# Two Helices Against a Cytidyltransferase-Like Domain, One Substitution at a Time

The target is a cytidyltransferase-like domain-containing protein from the Patescibacteria group, and the binder is a 79-residue minibinder.

Target sequence: MRFTTEKIKTPDELARIVRALQAEGLTIVHCHGVFDLVHLGHVNYFEEAKKRGDFVYVGVIADAYVRKGPGRPWFSEIQRLTWVAALESVDYVVLNEEEGPWSLMRTIRPNLYTKGEDHLPMLADPSHGIHEDIRVMESIGGRVIFTPSLLIHSSDLFRSLGLERDR

Starting binder sequence: SREFERLLDELERVARRIPSKNLQRATLLLVALLRQDPKSVKSLEALRQAVKQLKMDARALREFQRDRDRDRDRDRDRD

Backbone model:
Amino acid sequence: MRFTTEKIKTPDELARIVRALQAEGLTIVHCHGVFDLVHLGHVNYFEEAKKRGDFVYVGVIADAYVRKGPGRPWFSEIQRLTWVAALESVDYVVLNEEEGPWSLMRTIRPNLYTKGEDHLPMLADPSHGIHEDIRVMESIGGRVIFTPSLLIHSSDLFRSLGLERDR
Amino acid sequence: SREFERLLDELERVARRIPSKNLQRATLLLVALLRQDPKSVKSLEALRQAVKQLKMDARALREFQRDRDRDRDRDRDRD
Repeated sequence: MRFTTEKIKTPDELARIVRALQAEGLTIVHCHGVFDLVHLGHVNYFEEAKKRGDFVYVGVIADAYVRKGPGRPWFSEIQRLTWVAALESVDYVVLNEEEGPWSLMRTIRPNLYTKGEDHLPMLADPSHGIHEDIRVMESIGGRVIFTPSLLIHSSDLFRSLGLERDR
Repeated sequence: SREFERLLDELERVARRIPSKNLQRATLLLVALLRQDPKSVKSLEALRQAVKQLKMDARALREFQRDRDRDRDRDRDRD
């Protein structure tokens, strides 16, 4: 049994862990966001990421870099880190203390970076940060992938619930 | 405060009934941590929004189950 606080790593600690896992041939997935109220959509996002690799780590955006408006974030970065770390599909969490995930990508060098499919329309906006996500991931030999939305796939919903396991 | 305690109690109650064990366990851990450090909560609005969101998640999961039951019944009737 892993304590939730054991999943919280610095970027340098996580980089060492990821390097060791990759040397064993394992695939590492980076999920990223604010997570200012963990909900079913977030659980689905992490579960879909876990299907694509062997280990999932989550970059949680630090309080100073949250651009959600007045009164946000509702929960502190420590509360958000802890809440996300408590989820079964999340193997590690790391605080993102810079604008964008790109410094974490360069430091940790994951194999895959995940976005929900609801972000696909952002590809049409050349100013959107998703283009830098793609460029940086490609520069380190990885790639960006897109995962299905929660309410489209019934088997994924039941799996995230822990109710129905058909494999 | 009394409202803080009420909202934590409600959040715990809703979390215990949500049909996602993963989300339930994670949320109950957060509730326990907030009870230990009430001053860490920036506003009661955070707790109100958490309760609202979990109720919405629970409703979505129940509607999904109802739709699955309806589809299974329809397939059986066609056979």

Every structure and every ranking below is a computed estimate of how good the interface looks, and no experiment stands behind any of them.

## Helix 3 beside Trp74

The first mutant carried Gln49Asn. Gln49 sits on the binder's helix 3, where it packed against the target's Trp74, a loop residue. Asparagine keeps the amide group but is one carbon shorter.

The mutant was inferior to the parent sequence by the score, so Gln49 stayed. Asn49 still lay against Trp74, but the binder shifted on the target, and the salt bridge between the binder's Arg25 and the target's Glu88 was lost. A likely reason is that the shorter side chain fills less of the space beside the large indole ring.

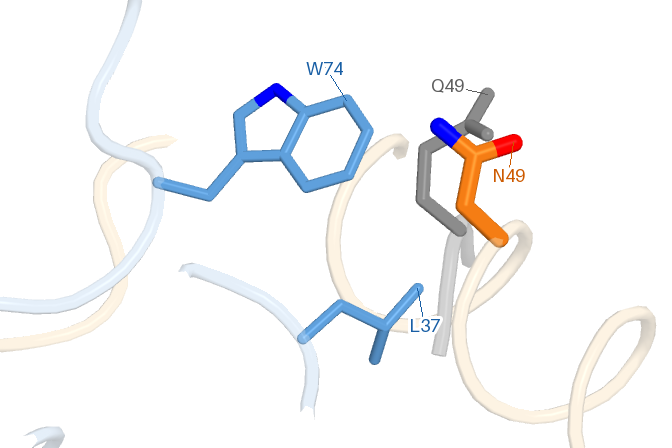
Close-up of Gln49Asn near the target's Leu37 and Trp74, with the old side chain in gray, the new one in orange and the target's residues in blue. Dashes in these pictures mark polar contacts in a single prediction; only those that persist from model to model count as bonds in the text.

## Both helices changed together

The next mutant combined Asn22His/Arg25Tyr/Ala50Val. On helix 2, Asn22 hydrogen-bonded to the target's Glu47 and to the backbone of Glu88, and packed on Leu87 and Glu88. Arg25, one turn along, formed the salt bridge with Glu88. Ala50, on helix 3, made only slight contact with Leu37 and Phe75.

This combination was predicted to bind much worse than the parent sequence, and it was dropped. The model gave no placement reliable enough to read new contacts from, so the cause stays open, as does the share of each substitution.

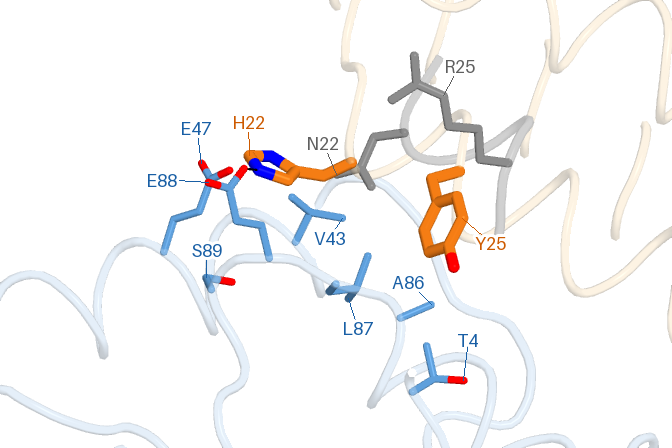
Close-up of Asn22His and Arg25Tyr, with target residues including Glu47, Leu87, Glu88 and Ser89.

Another triple mutant followed, Leu30Thr/Glu45Lys/Leu61Phe. Leu30, on helix 2, packed on the target's Trp83. Glu45, at the start of helix 3, only grazed Trp74. Leu61, further along helix 3, packed on Leu40 and Leu161, both in target helices.

Predicted binding was greatly reduced, and the parent sequence stood. Thr30 still met Trp83, Lys45 made no lasting contact, and Phe61 kept Leu40 but not Leu161, while the whole binder moved. Threonine is smaller and more polar than leucine, which may have weakened the contact with Trp83, but the three changes cannot be separated here.

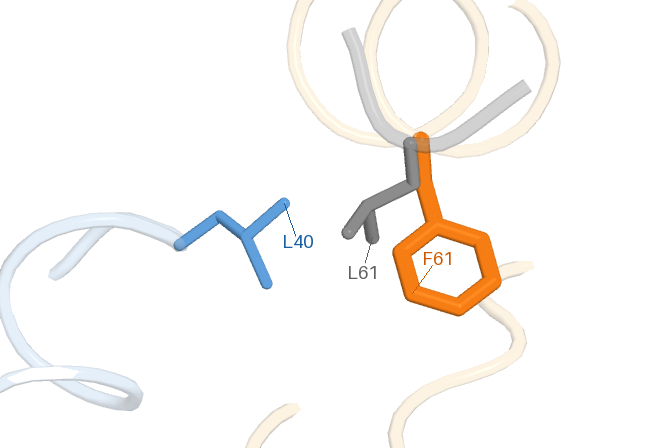
Close-up of Leu61Phe beside the target's Leu40, with the old binder laid onto the new pose.

Leu23Lys/Leu30Ile/Phe64Tyr came next. Leu23, on helix 2, packed on the target's Val38, His39 and Val43. Leu30 was on Trp83 as before, and Phe64, near the end of helix 3, packed on Phe158.

The mutant was far inferior to the parent sequence by the score, and none of its substitutions was kept. Its position on the target could not be trusted, so there are no new contacts to compare. One suspicion is the lysine, since it would bring a positive charge to a spot where leucine had met largely nonpolar neighbors, but the other two changes may matter as much.

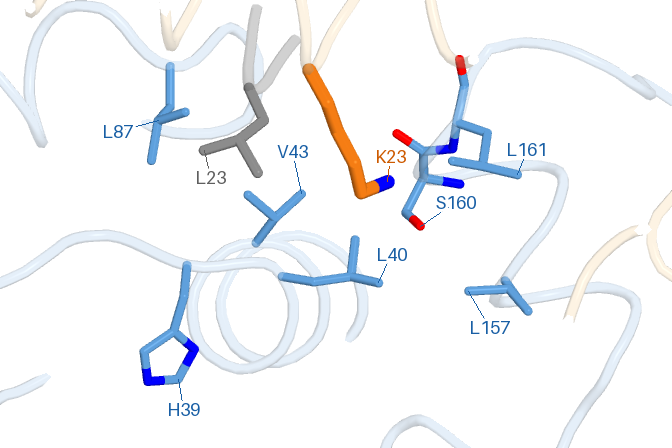
Close-up of Leu23Lys, with the variant laid onto the earlier design's pose and target residues including His39, Leu40, Val43 and Leu87.

## Helix 2: Asn22 and Leu30

Asn22Lys then tested position 22 by itself. The parent sequence's asparagine hydrogen-bonded to Glu47 and to the backbone of Glu88, and also packed on Leu87 and Glu88. Lysine is longer and positively charged, and the target has two acidic residues nearby.

The substitution was predicted to diminish binding strongly, so Asn22 remained. Lys22 did form a salt bridge with Glu47, but the binder shifted, Leu23 came away from Val38 and His39, and Arg25 lost its salt bridge with Glu88. The new charge pair apparently did not make up for the contacts lost around it.

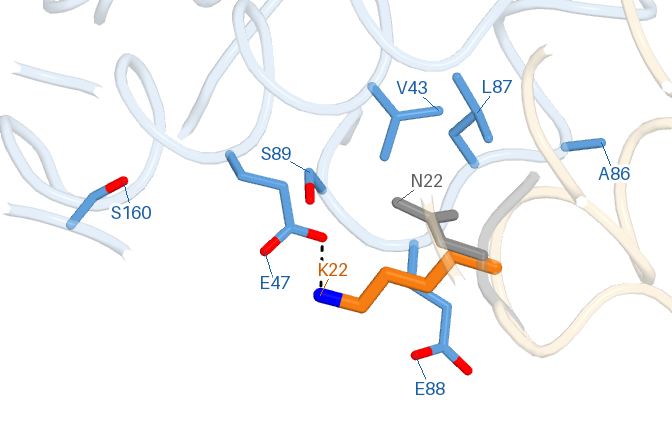
Close-up of Asn22Lys, with target residues including Val43, Glu47, Leu87 and Glu88.

The next mutant carried Leu30Phe. Leu30 reached a single target residue, Trp83, which lies in a helix. Phenylalanine is also nonpolar, but larger and aromatic.

Predicted binding was improved, and Phe30 was carried forward into a new parent sequence. Phe30 packed on Phe75 and Gln79 as well as Trp83. The binder shifted slightly in its contacts elsewhere too: Asn22 gained a hydrogen bond to Ser89, while Leu29 lost its packing on Thr4. The broad aromatic ring probably suits a patch that already holds two aromatic side chains.

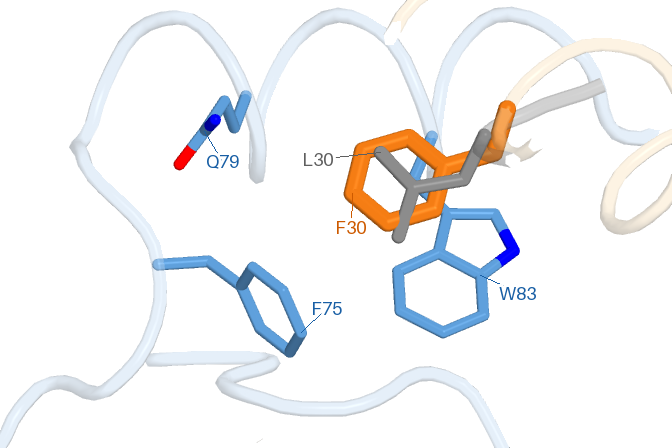
Close-up of Leu30Phe with the target's Phe75, Gln79 and Trp83.

## The far end of helix 3 and the loop at Ser40

Asp67Ile changed a residue near the end of helix 3. Asp67 had no lasting contact with the target in the parent sequence.

Predicted binding was essentially unchanged, and the parent sequence was kept. Ile67 found no lasting contact either. Leu23 lost its packing on His39, with no visible effect on the ranking. A residue that does not touch the target would be expected to matter little to the interface.

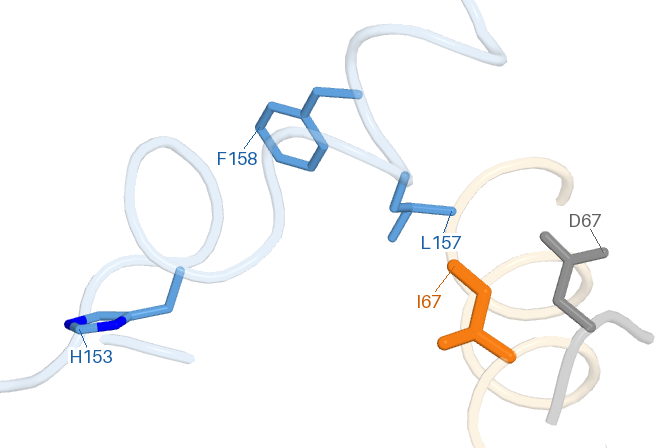
Close-up of Asp67Ile, with the target's His153, Leu157 and Phe158.

Ser40Leu moved to the loop between helices 2 and 3. Ser40 met Gln79, on a target helix, with two hydrogen bonds: one from the serine's backbone and one from its side chain.

The mutant was predicted to bind much worse, and Ser40 stayed. Leu40 kept the backbone hydrogen bond but lost the one from the side chain. The binder also shifted, and Ala50 no longer packed on Leu37. Leucine's nonpolar side chain cannot hydrogen-bond, which probably makes it a poor partner for the polar Gln79.

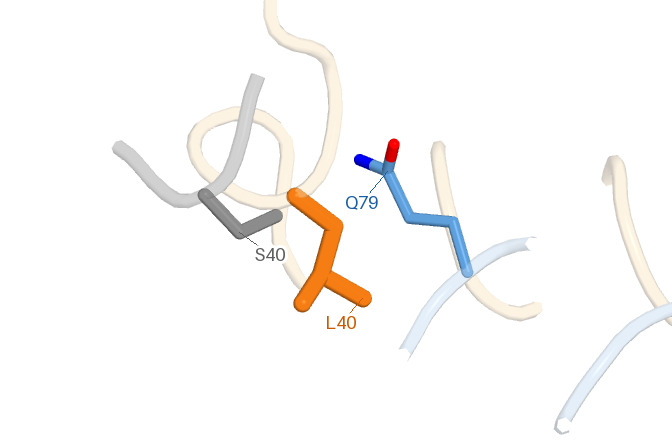
Close-up of Ser40Leu beside the target's Gln79.

The next mutant joined Leu34Phe/Leu61Phe/Glu63Gln. Leu34, on helix 2, had only slight contact with Phe75 and Gln79. Leu61 packed on Leu40 in this parent sequence, and Glu63, also on helix 3, had no lasting contact.

By the score, the mutant was inferior to the parent sequence, which remained in place. Phe34 did pack on Phe75 and Gln79, but Phe61 left Leu40 for Phe158, and Gln63 stayed free of the target. With the binder shifted, Pro19 and Leu23 gained packing on Leu40, while Asn22 lost Val43, Ala50 lost Leu37 and Ser40 lost a hydrogen bond to Gln79. The added aromatic contact may have been outweighed by these losses, though no single substitution can be blamed.

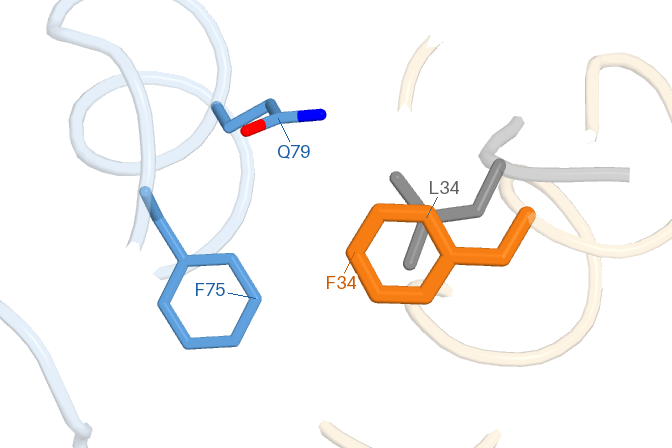
Close-up of Leu34Phe with the target's Phe75 and Gln79.

Ser40Asn returned to the loop. The parent sequence's serine still held Gln79 through both its backbone and its side chain. Asparagine is polar too, but bulkier.

Predicted binding was reduced, and serine was retained. Asn40 kept the backbone hydrogen bond and lost the side chain's. Polarity alone was evidently not enough, and the larger size of asparagine may be what hindered it.

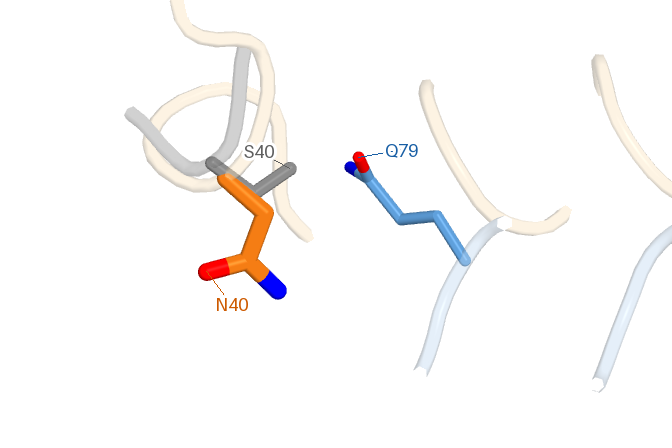
Close-up of Ser40Asn beside the target's Gln79.

Asp67Asn removed the negative charge from the same helix 3 position that had been tried as isoleucine. Asp67 still had no lasting contact with the target.

The score put the mutant level with the parent sequence, and it was not carried forward. Asn67 made no lasting contact, and no other contact changed, which fits a side chain outside the interface.

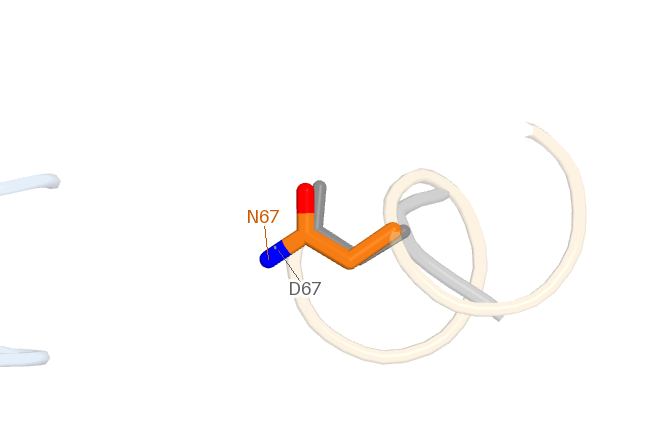
Close-up of Asp67Asn, with the old binder laid onto the new pose and no target residue close enough to be drawn.

Glu63Asn, one turn earlier on helix 3, likewise replaced an acidic residue that had no lasting contact with the target.

This mutant was also predicted to bind about as well as the parent sequence, which was kept. Asn63 did not settle against the target. Thr27, on helix 2, gained packing on Trp83, but that did not noticeably alter the ranking.

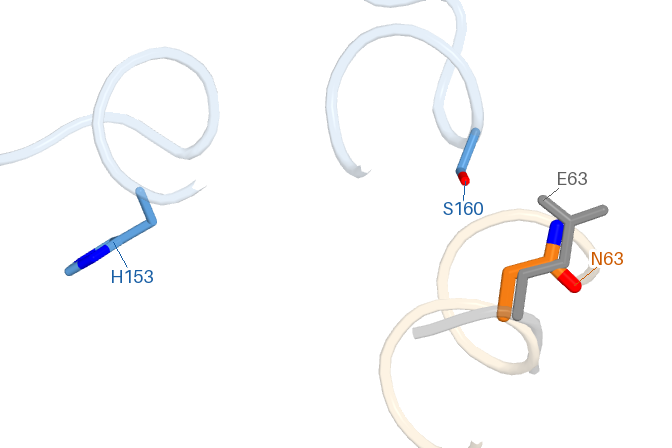
Close-up of Glu63Asn, with the target's His153 and Ser160.

## Across the face of both helices

Arg25His/Ala46Met/Leu54Asn altered three positions at once. Arg25 formed its salt bridge with Glu88, Ala46 on helix 3 packed on Trp74 and Phe75, and Leu54, also on helix 3, lightly touched Val38 and His39.

Predicted binding was greatly reduced, and all three original residues stayed. Met46 still packed on Trp74 and Phe75, but neither His25 nor Asn54 made lasting contact, and Ala50 lost Leu37. The lost salt bridge and the polar replacement for Leu54 are both plausible causes, but the combined mutant cannot tell them apart or clear the methionine.

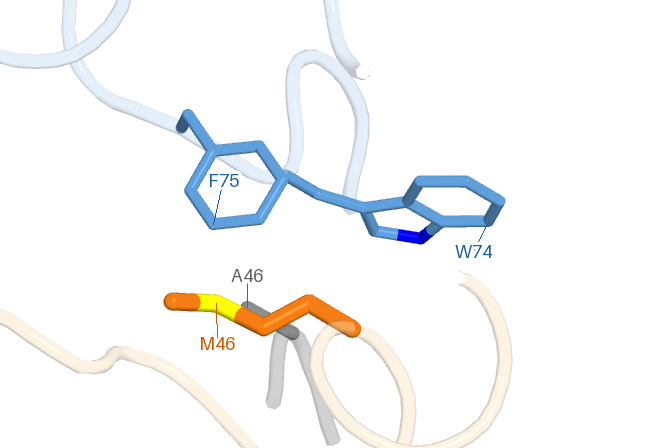
Close-up of Ala46Met with the target's Trp74 and Phe75.

Asn22Ile came back to helix 2. In this parent sequence Asn22 hydrogen-bonded to Glu47, Ser89 and the backbone of Glu88, and packed on Val43, Leu87 and Glu88. Isoleucine can make none of those hydrogen bonds.

Predicted binding was nearly unchanged, and asparagine was kept. Ile22 packed on Val43, Glu47 and Leu87. Elsewhere, Glu45 gained packing on Trp74 and Ala50 lost Leu37. Nonpolar contact with Val43 and Leu87 may have offset the missing hydrogen bonds.

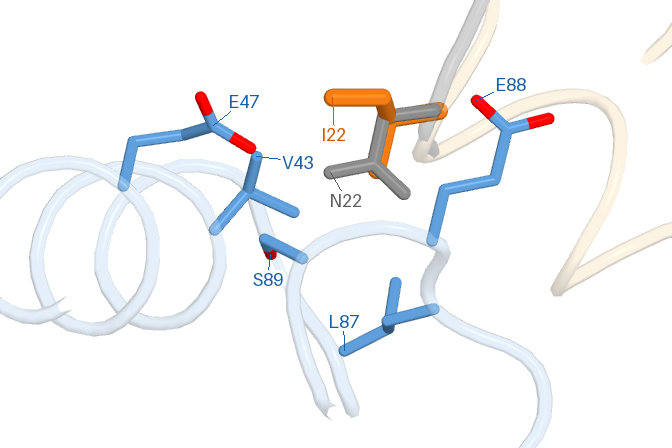
Close-up of Asn22Ile, with the target's Val43, Glu47, Leu87, Glu88 and Ser89.

The next mutant combined Leu23Tyr/Leu33Phe/Met56Lys. Leu23 packed on Val38, His39 and Val43. Leu33, two turns or more further along helix 2, packed on Met1, and Met56, on helix 3, had no lasting contact.

The mutant was superior by the score, and all three substitutions were carried forward into a new parent sequence. Tyr23 kept Leu23's contacts, added Leu40, and its side chain hydrogen-bonded to the backbone of Val38. Phe33 packed on Gln79 and Thr82, while Lys56 only brushed Leu161. Thr27 gained a hydrogen bond to Trp83 and packing on it, and Leu34 gained packing on Gln79, though Asn22 lost Val43 and Leu87. The two larger aromatic side chains probably helped, but the gain belongs to the combination.

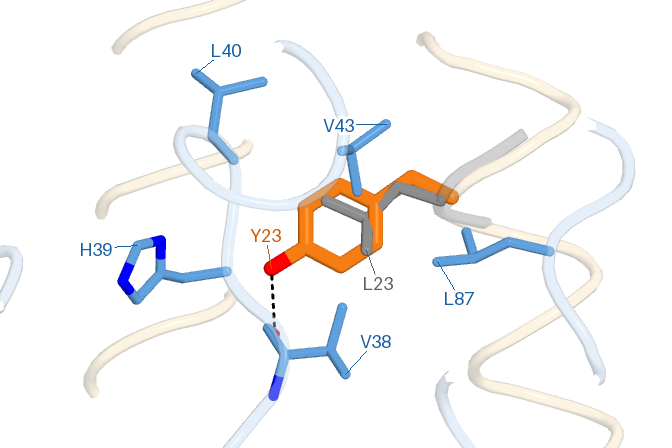
Close-up of Leu23Tyr, with target residues including Val38, His39, Leu40 and Val43.

Asn22Ser changed position 22 beside the new Tyr23. Asn22 now hydrogen-bonded to Glu47, Ser89 and the backbone of Glu88, and packed on Glu88.

The result was about level with the parent sequence, so asparagine remained. Ser22 kept only the hydrogen bond to the backbone of Glu88. Tyr23 also lost packing on Val38, and Thr27 lost packing on Trp83. The contacts do not explain why so many small losses cost so little.

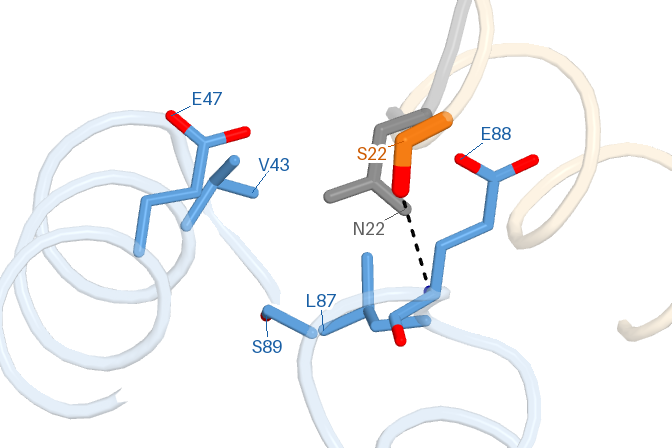
Close-up of Asn22Ser, with the target's Val43, Glu47, Leu87, Glu88 and Ser89.

Asp57Gly changed a helix 3 residue whose side chain hydrogen-bonded to the backbone of Leu40 and packed on that same residue.

The mutant was predicted to bind worse, and Asp57 stayed. Gly57 barely reached Leu40, and Gln53 lost its packing on His39. Glycine has no side chain with which to replace the hydrogen bond, which is the likeliest reason for the drop.

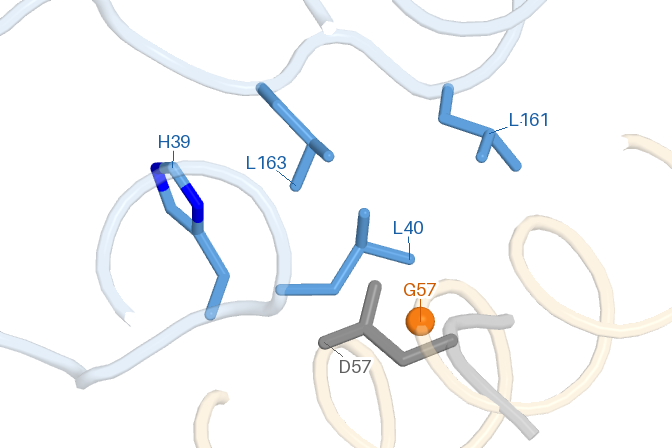
Close-up of Asp57Gly, with the target's His39, Leu40, Leu161 and Leu163.

Phe30Gln replaced the aromatic ring on helix 2 that packed on Phe75, Gln79 and Trp83. Glutamine is polar and can form hydrogen bonds, but it has no ring.

Predicted binding fell sharply, and Phe30 was kept. Gln30 hydrogen-bonded to Thr82 and to the backbones of Gln79 and Trp83, yet it packed only on Trp83. Tyr23 lost Val38, and Thr27 lost both its hydrogen bond to Trp83 and its packing there. The new hydrogen bonds seemingly could not replace the nonpolar, aromatic contact.

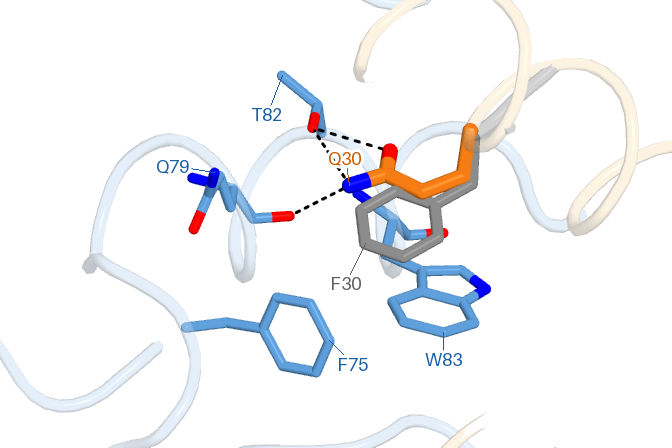
Close-up of Phe30Gln with the target's Phe75, Gln79, Thr82 and Trp83.

## The best design and what this target wants

The best design overall was the parent sequence that Phe30Gln was compared with. It differs from the start by Leu23Tyr, Leu30Phe, Leu33Phe and Met56Lys, and is predicted to bind far better than the starting design.

Final binder sequence: SREFERLLDELERVARRIPSKNYQRATLLFVAFLRQDPKSVKSLEALRQAVKQLKKDARALREFQRDRDRDRDRDRDRD

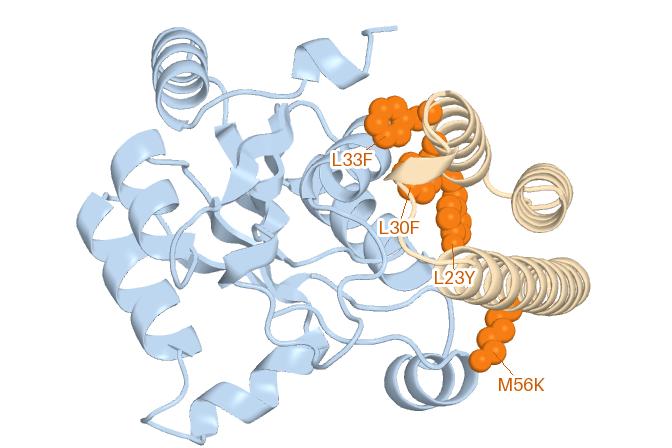
The whole final complex, with the target in pale blue, the binder in pale orange and the side chains that differ from the start as orange spheres.

The predictions favor a large aromatic residue at position 30, facing the target's Phe75, Gln79 and Trp83. Phenylalanine beat leucine there, and glutamine was much worse despite its hydrogen bonds. Tyrosine at 23 and phenylalanine at 33 also look favorable, against Val38 to Val43 and against Gln79 and Thr82, but they arrived together with Lys56, so their separate worth is unknown.

Small polar contacts matter at two places. Position 40 favors serine, which holds Gln79 with backbone and side chain; asparagine was worse and leucine much worse. Position 57 favors aspartate over glycine, for its hydrogen bond to the backbone of Leu40. Beside Trp74, glutamine at 49 is preferred to the shorter asparagine.

Position 22 is more forgiving: asparagine, isoleucine and serine ranked about alike, though lysine, tried in the starting design, was much worse despite the nearby acid. Positions 63 and 67 lie off the interface, and the single changes there made little difference. Substitutions at 25, 46, 54 and 61 appeared only in combinations that ranked lower, so caution is sensible there, but no firm rule follows.